Engineer: The target is a bacterial response regulatory domain-containing protein.

Target sequence: MTASDTNRVRQSVVLLIAESPAASRELGEAIEALGCMCHAVHDLAQAENILTHYAPDCVVMNYATPDGHGAELIGLLRRRMMHKRTPIVLITGEITEVELERAIMHGIYAYLAKPFRVEELQRLVGAAIADYHTARLRKP

Starting binder: MKEELIKKLIKLYKELSKLYKELISSGNKNGFIDYYKERLELYKEILKDFKKGNSSESKAKRYIIQMKVMILFAEFQLQ

Analyst: All structures and effects here come from computation, not experiment.

Engineer: The first round is E38F+R39H, in the binder's second helix. E38 forms a salt bridge with target R123 but sits near the like-charged E120, while R39 has no steady contact. Does this make the binder stickier?

Analyst: No, it is predicted to be less sticky, with no reliable pose. Losing the salt bridge may outweigh relief from repulsion, though the two mutations can't be separated. The starting design remains the template.

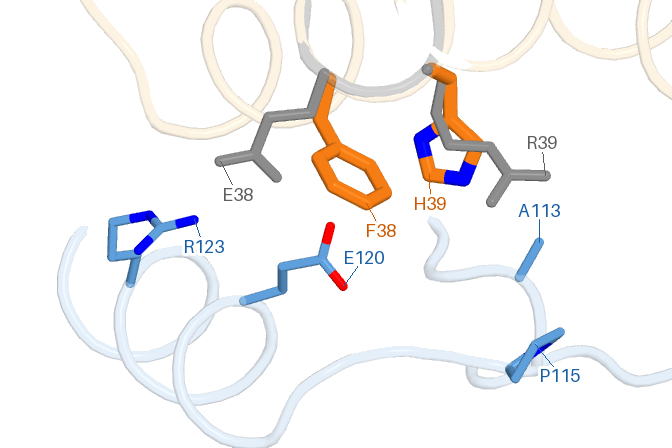
E38F+R39H near target E120 and R123, with old side chains gray, new ones orange and target residues blue. Throughout, dashed lines are the polar contacts of just the one model drawn; the text follows the consensus of the predictions, so the two can differ.

Engineer: In the same helix, F32 grazes target A110 and L124, while Y35 rests on L112 and hydrogen-bonds to the A113 backbone. What does F32L+Y35F do to binding strength?

Analyst: Predicted strength decreases, and the pose becomes uncertain. Losing either the ring at 32 or the hydroxyl at 35 could be responsible. Neither mutation is kept.

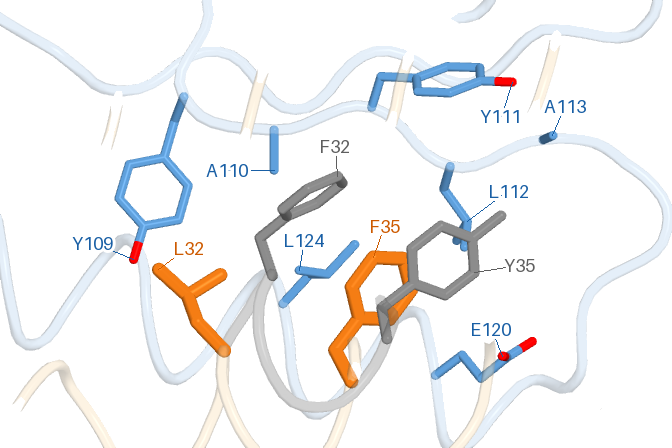
F32L+Y35F among target A110, L112, A113 and L124.

Engineer: In the third helix, M70 brushes target Y111, and F73 lies against I104 and I108 through Y111. Does M70Q+F73I reduce the binder's hold?

Analyst: No, the modelled hold becomes firmer, and this is the new template. Q70 still only brushes Y111, and I73 touches just I108 and A110. Binder F32 gains packing on target Y109, while Y35 leaves L112. A smaller hydrophobic residue at 73 may let the helices settle differently, but neither mutation is isolated.

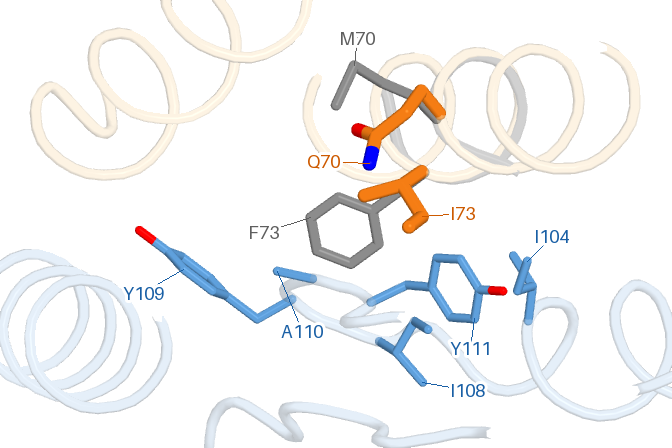
M70Q+F73I beside target I104, I108, A110 and Y111.

Engineer: Binder G31, in the second helix, makes a backbone hydrogen bond to target D131. Does G31D make it stickier?

Analyst: No, far less sticky in the prediction, with no dependable pose. An aspartate would bring bulk and negative charge next to D131, probably disturbing that close approach. Glycine stays.

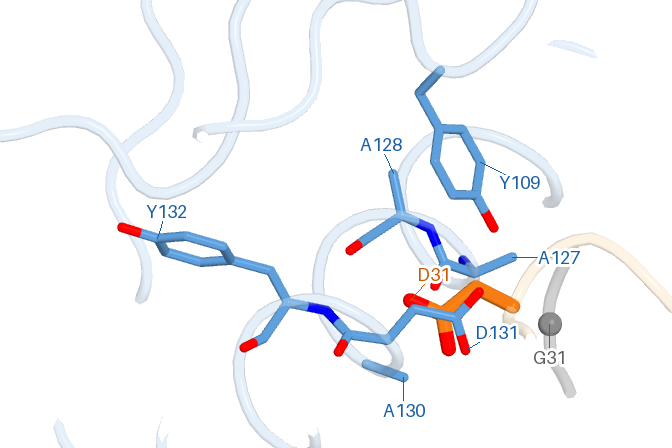
G31D near target A127, A130 and D131.

Engineer: Binder F32 now packs against target Y109, and its backbone hydrogen-bonds to Y109 and D131. F76, in the third helix, touches target G107. How does F32T+F76V affect binding strength?

Analyst: Computed strength decreases sharply, and no convincing complex forms. Two large rings become small branched side chains, so lost packing is plausible at either site. The template stands.

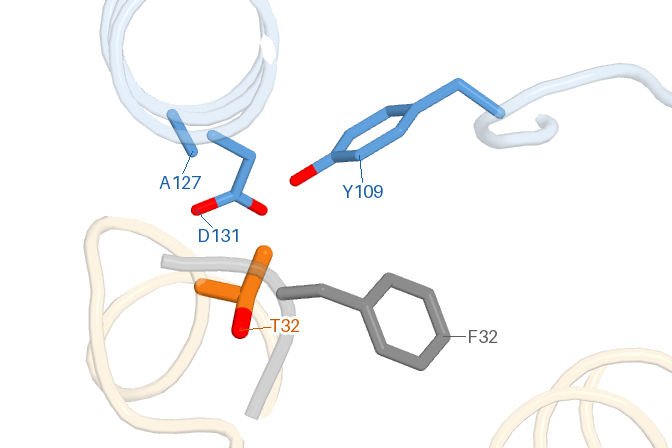
F32T near target Y109, A127 and D131.

Engineer: K29, in the binder loop before the second helix, rests against target D131 and is near the like-charged R85. Does K29A weaken the hold?

Analyst: Yes, the predicted hold is greatly reduced, and the placement is uncertain. In this template, lysine's contact with D131 may matter more than any repulsion from R85. The mutation is dropped.

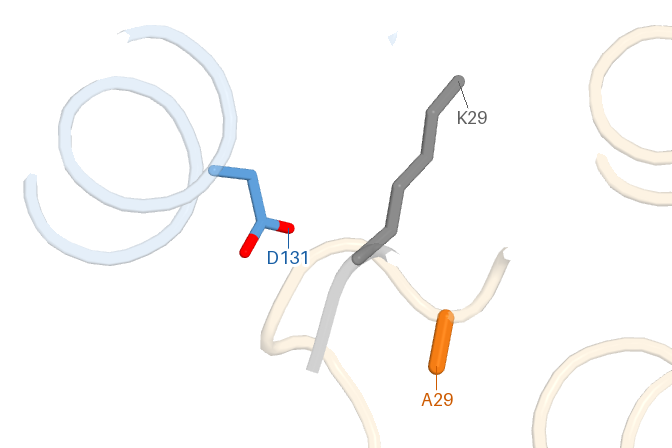
K29A beside target D131.

Engineer: Q77, late in the binder's third helix, hydrogen-bonds to the backbone of target Y109. Is Q77M stickier?

Analyst: No, it is expected to be much less sticky, and it has no trustworthy pose. Methionine is similar in length but lacks the polar amide, which suggests that hydrogen bond matters. The template is unchanged.

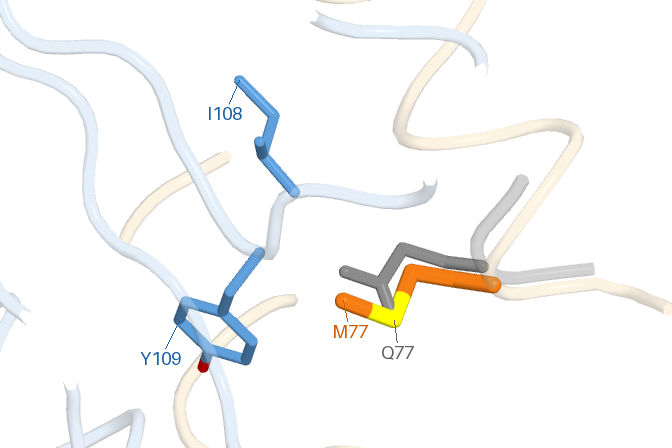
Q77M beside target I108 and Y109.

Engineer: Back at binder F32, with its ring on target Y109 and its backbone bonds to Y109 and D131, what is the impact of F32E alone?

Analyst: Predicted binding strength falls steeply, with no settled pose. Glutamate gives up aromatic packing and adds negative charge near D131. Leucine and threonine also fare badly here, albeit with partner mutations, so the ring seems valuable and stays.

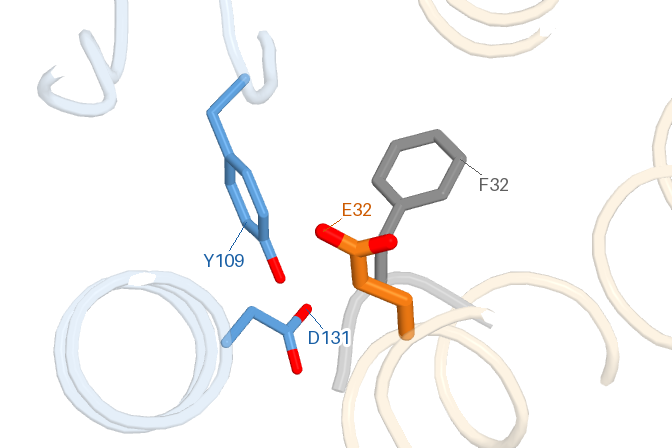
F32E near target Y109 and D131.

Engineer: Binder G31 has its backbone bond to target D131. Y35 now lies on A110 and L124 and hydrogen-bonds to the Y111 backbone. Does G31D+Y35F loosen the hold?

Analyst: Yes, the computed hold is far weaker, again without a clear pose. G31D does that alone, so this says little about Y35F. The pair is discarded.

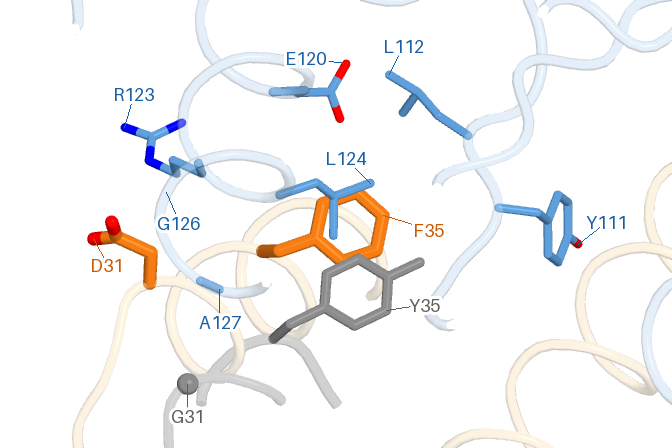
G31D+Y35F with target Y111, L112, L124 and A127.

Engineer: Next is K29A+D34I+Q77H. Binder K29 leans on target D131 near R85, D34 in the second helix has no steady partner, and Q77 bonds to the Y109 backbone. Is this stickier?

Analyst: Yes, it is predicted to be stickier, and all three enter the template. H77 keeps the hydrogen bond and also packs on Y109. A29 only skims D131, and I34 has no steady contact. Binder Q66 gains target A113, and I73 gains Y111. Histidine's polar ring may suit this spot, but the credit is shared. K29A is harmful alone, so its effect evidently depends on context.

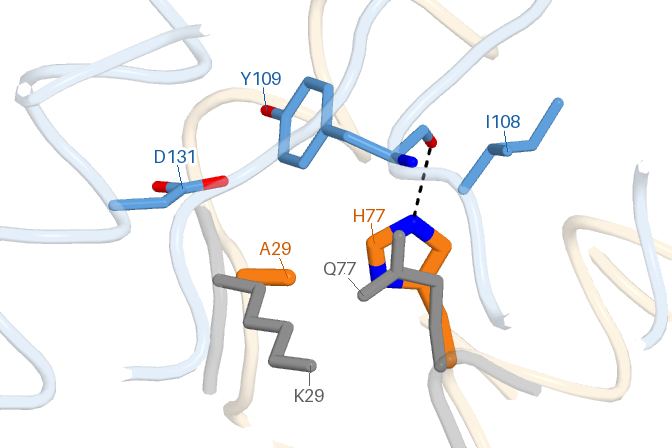
K29A and Q77H with target I108, Y109 and D131.

Engineer: Binder I73 sits among target I104, I108, A110 and Y111. What does I73E do to binding strength?

Analyst: Modelled strength decreases greatly. E73 still touches I104, A110 and Y111, and even hydrogen-bonds to the Y111 backbone, but the I108 contact goes, as does binder Q66's contact with A113. One hydrogen bond probably can't pay for burying a charge in a hydrophobic patch. Isoleucine stays.

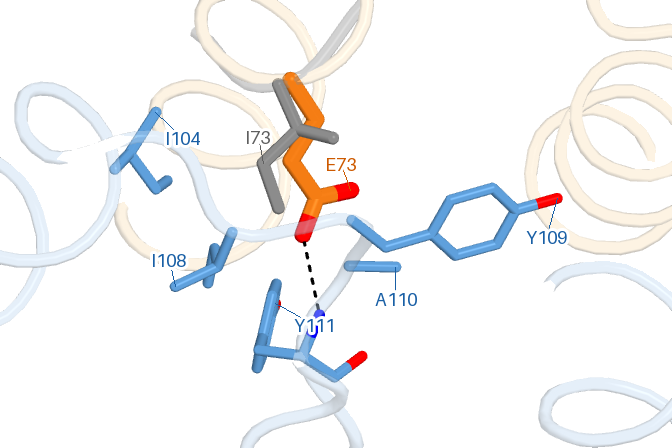
I73E among target I104, I108, A110 and Y111.

Engineer: Binder G31 bonds to target D131 through its backbone. In the third helix, K68 forms a salt bridge with target E97, and L72 rests on I104. Does G31S+K68L+L72V reduce the hold?

Analyst: Yes, the predicted hold is much reduced. S31 keeps the backbone bond, adds another to D131 and touches A127, while V72 still meets I104. L68, however, has no steady contact. The lost salt bridge is a likely cost, though any of the three could contribute. None is kept.

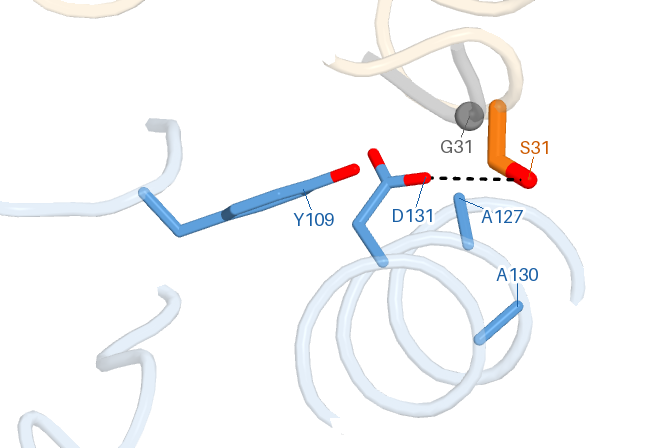
G31S near target A127, A130 and D131.

Engineer: V69, in the binder's third helix, packs against target L100, I104 and Y111. Does V69A make it stickier?

Analyst: Yes, the prediction is stickier, so A69 joins the template. It touches only L100, and binder Q66 loses target A113, so the contacts don't explain the gain. Alanine favors helices more than valine does, which might help.

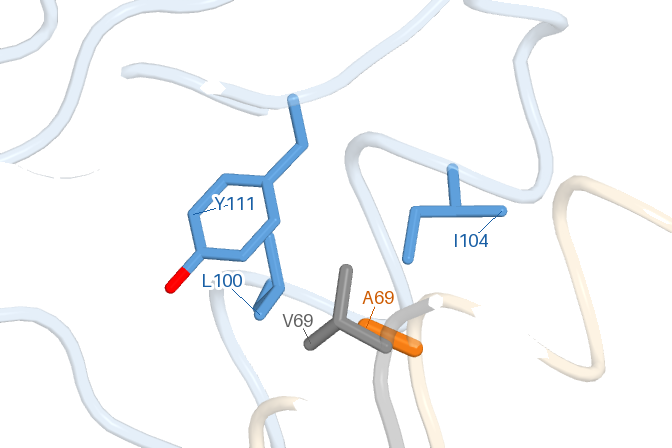
V69A beside target L100, I104 and Y111.

Engineer: Binder I73 still contacts target I104, I108, A110 and Y111. How does I73W change binding strength?

Analyst: Expected strength drops heavily, and no credible pose remains. Tryptophan is probably too bulky for a site that accommodates isoleucine or phenylalanine. I73 is retained.

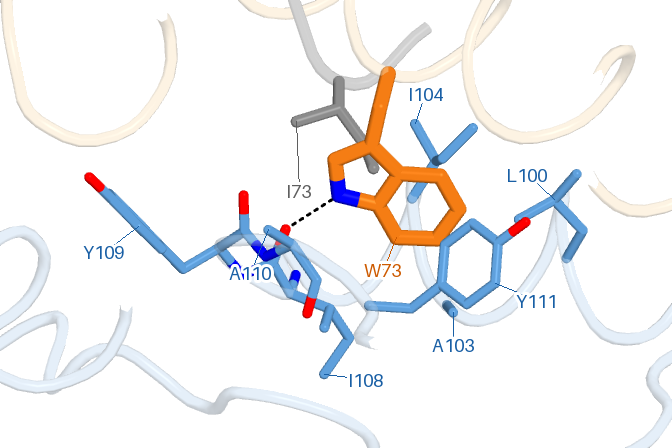
I73W among target I104, I108, A110 and Y111.

Engineer: In the binder's third helix, Q66 lies against target Y111, while H77 packs on Y109 and bonds to its backbone. Does Q66V+H77G weaken the hold?

Analyst: Yes, the modelled hold is far weaker, and the pose is unresolved. Glycine removes the side chain that meets Y109, and both new residues are less favorable in a helix. Either could be at fault, and the template stands.

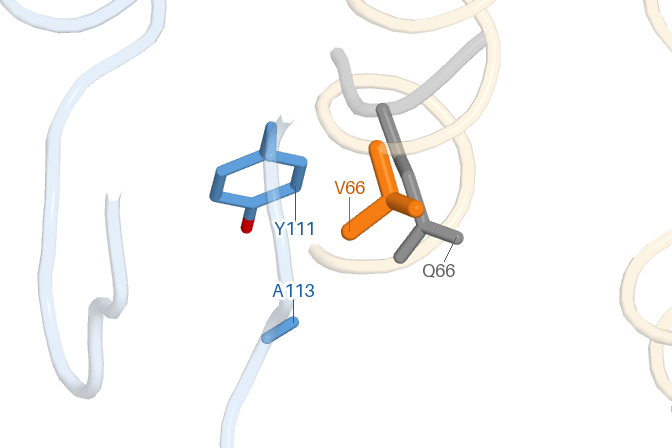
Q66V beside target Y111 and A113.

Engineer: Binder loop residue N28 just grazes target R138. Y35 packs on A110 and L124 and bonds to the Y111 backbone. Is N28Y+Y35F stickier?

Analyst: Yes, it is predicted to be stickier, and both are kept. Y28 packs against target Y109 and D131, while F35 loses the hydrogen bond and lies on L112 and L124. Binder A29 gains A127 and a backbone bond to D131, and I34 reaches R123. The backbone bonds from binder N30 and G31 to D131, and from F32 to Y109, disappear. The loop seems to reseat with more packing, though neither mutation can be credited alone.

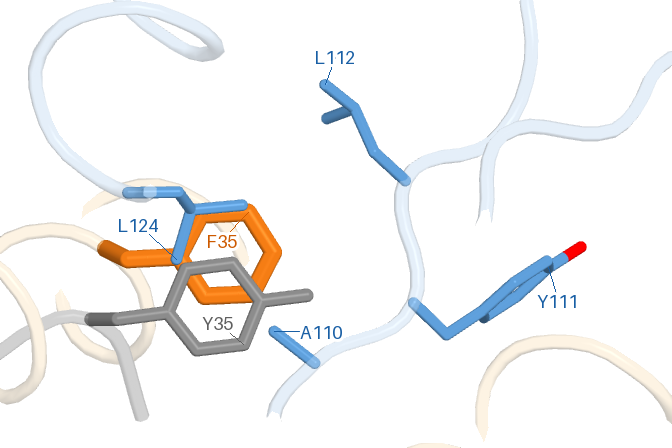
Y35F among target A110, Y111, L112 and L124.

Engineer: Which design is best overall?

Analyst: This latest template, carrying N28Y+K29A+D34I+Y35F+V69A+M70Q+F73I+Q77H. It is predicted to bind far better than the start, with a confidently modelled interface.

Final binder: MKEELIKKLIKLYKELSKLYKELISSGYANGFIIFYKERLELYKEILKDFKKGNSSESKAKRYIIQMKAQILIAEFHLQ

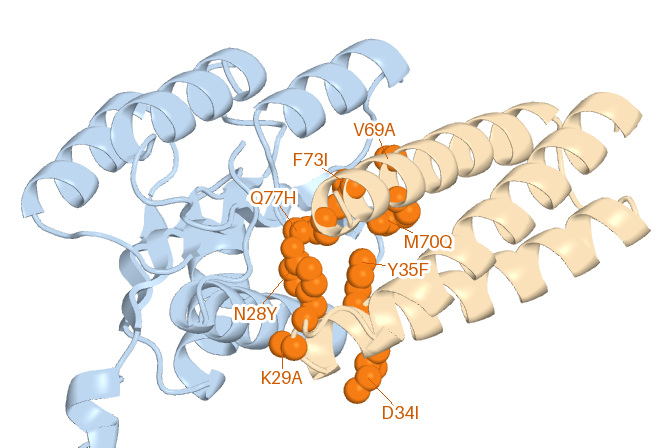
The whole final complex, with the target pale blue, the binder pale orange and side chains that differ from the start as orange spheres.

Engineer: So what does this target want from a binder?

Analyst: The predictions favor hydrophobic coverage of target L100, I104, I108, A110 and Y111 by the binder's third helix: a small residue at 69, leucine at 72 and a moderately sized, uncharged one at 73, with F76 on I104 and M105. Binder 77 needs a side chain that can hydrogen-bond to the Y109 backbone, and Q70 bonds to the Y111 backbone.

From the loop and second helix, they favor rings at binder 28 and 32 against target Y109, and at 35 against L112 and L124. Salt bridges flank this core: binder E38 with target R117 and R123, R39 with E120, and K68 with E97. Their individual worth is not isolated.

The predictions argue against acidic residues at binder 31, 32 or 73, tryptophan at 73, and losing the ring at 32 or the polar group at 77. Mutations such as K29A and Y35F need judging in context, since each appears in both weaker and stronger predicted binders.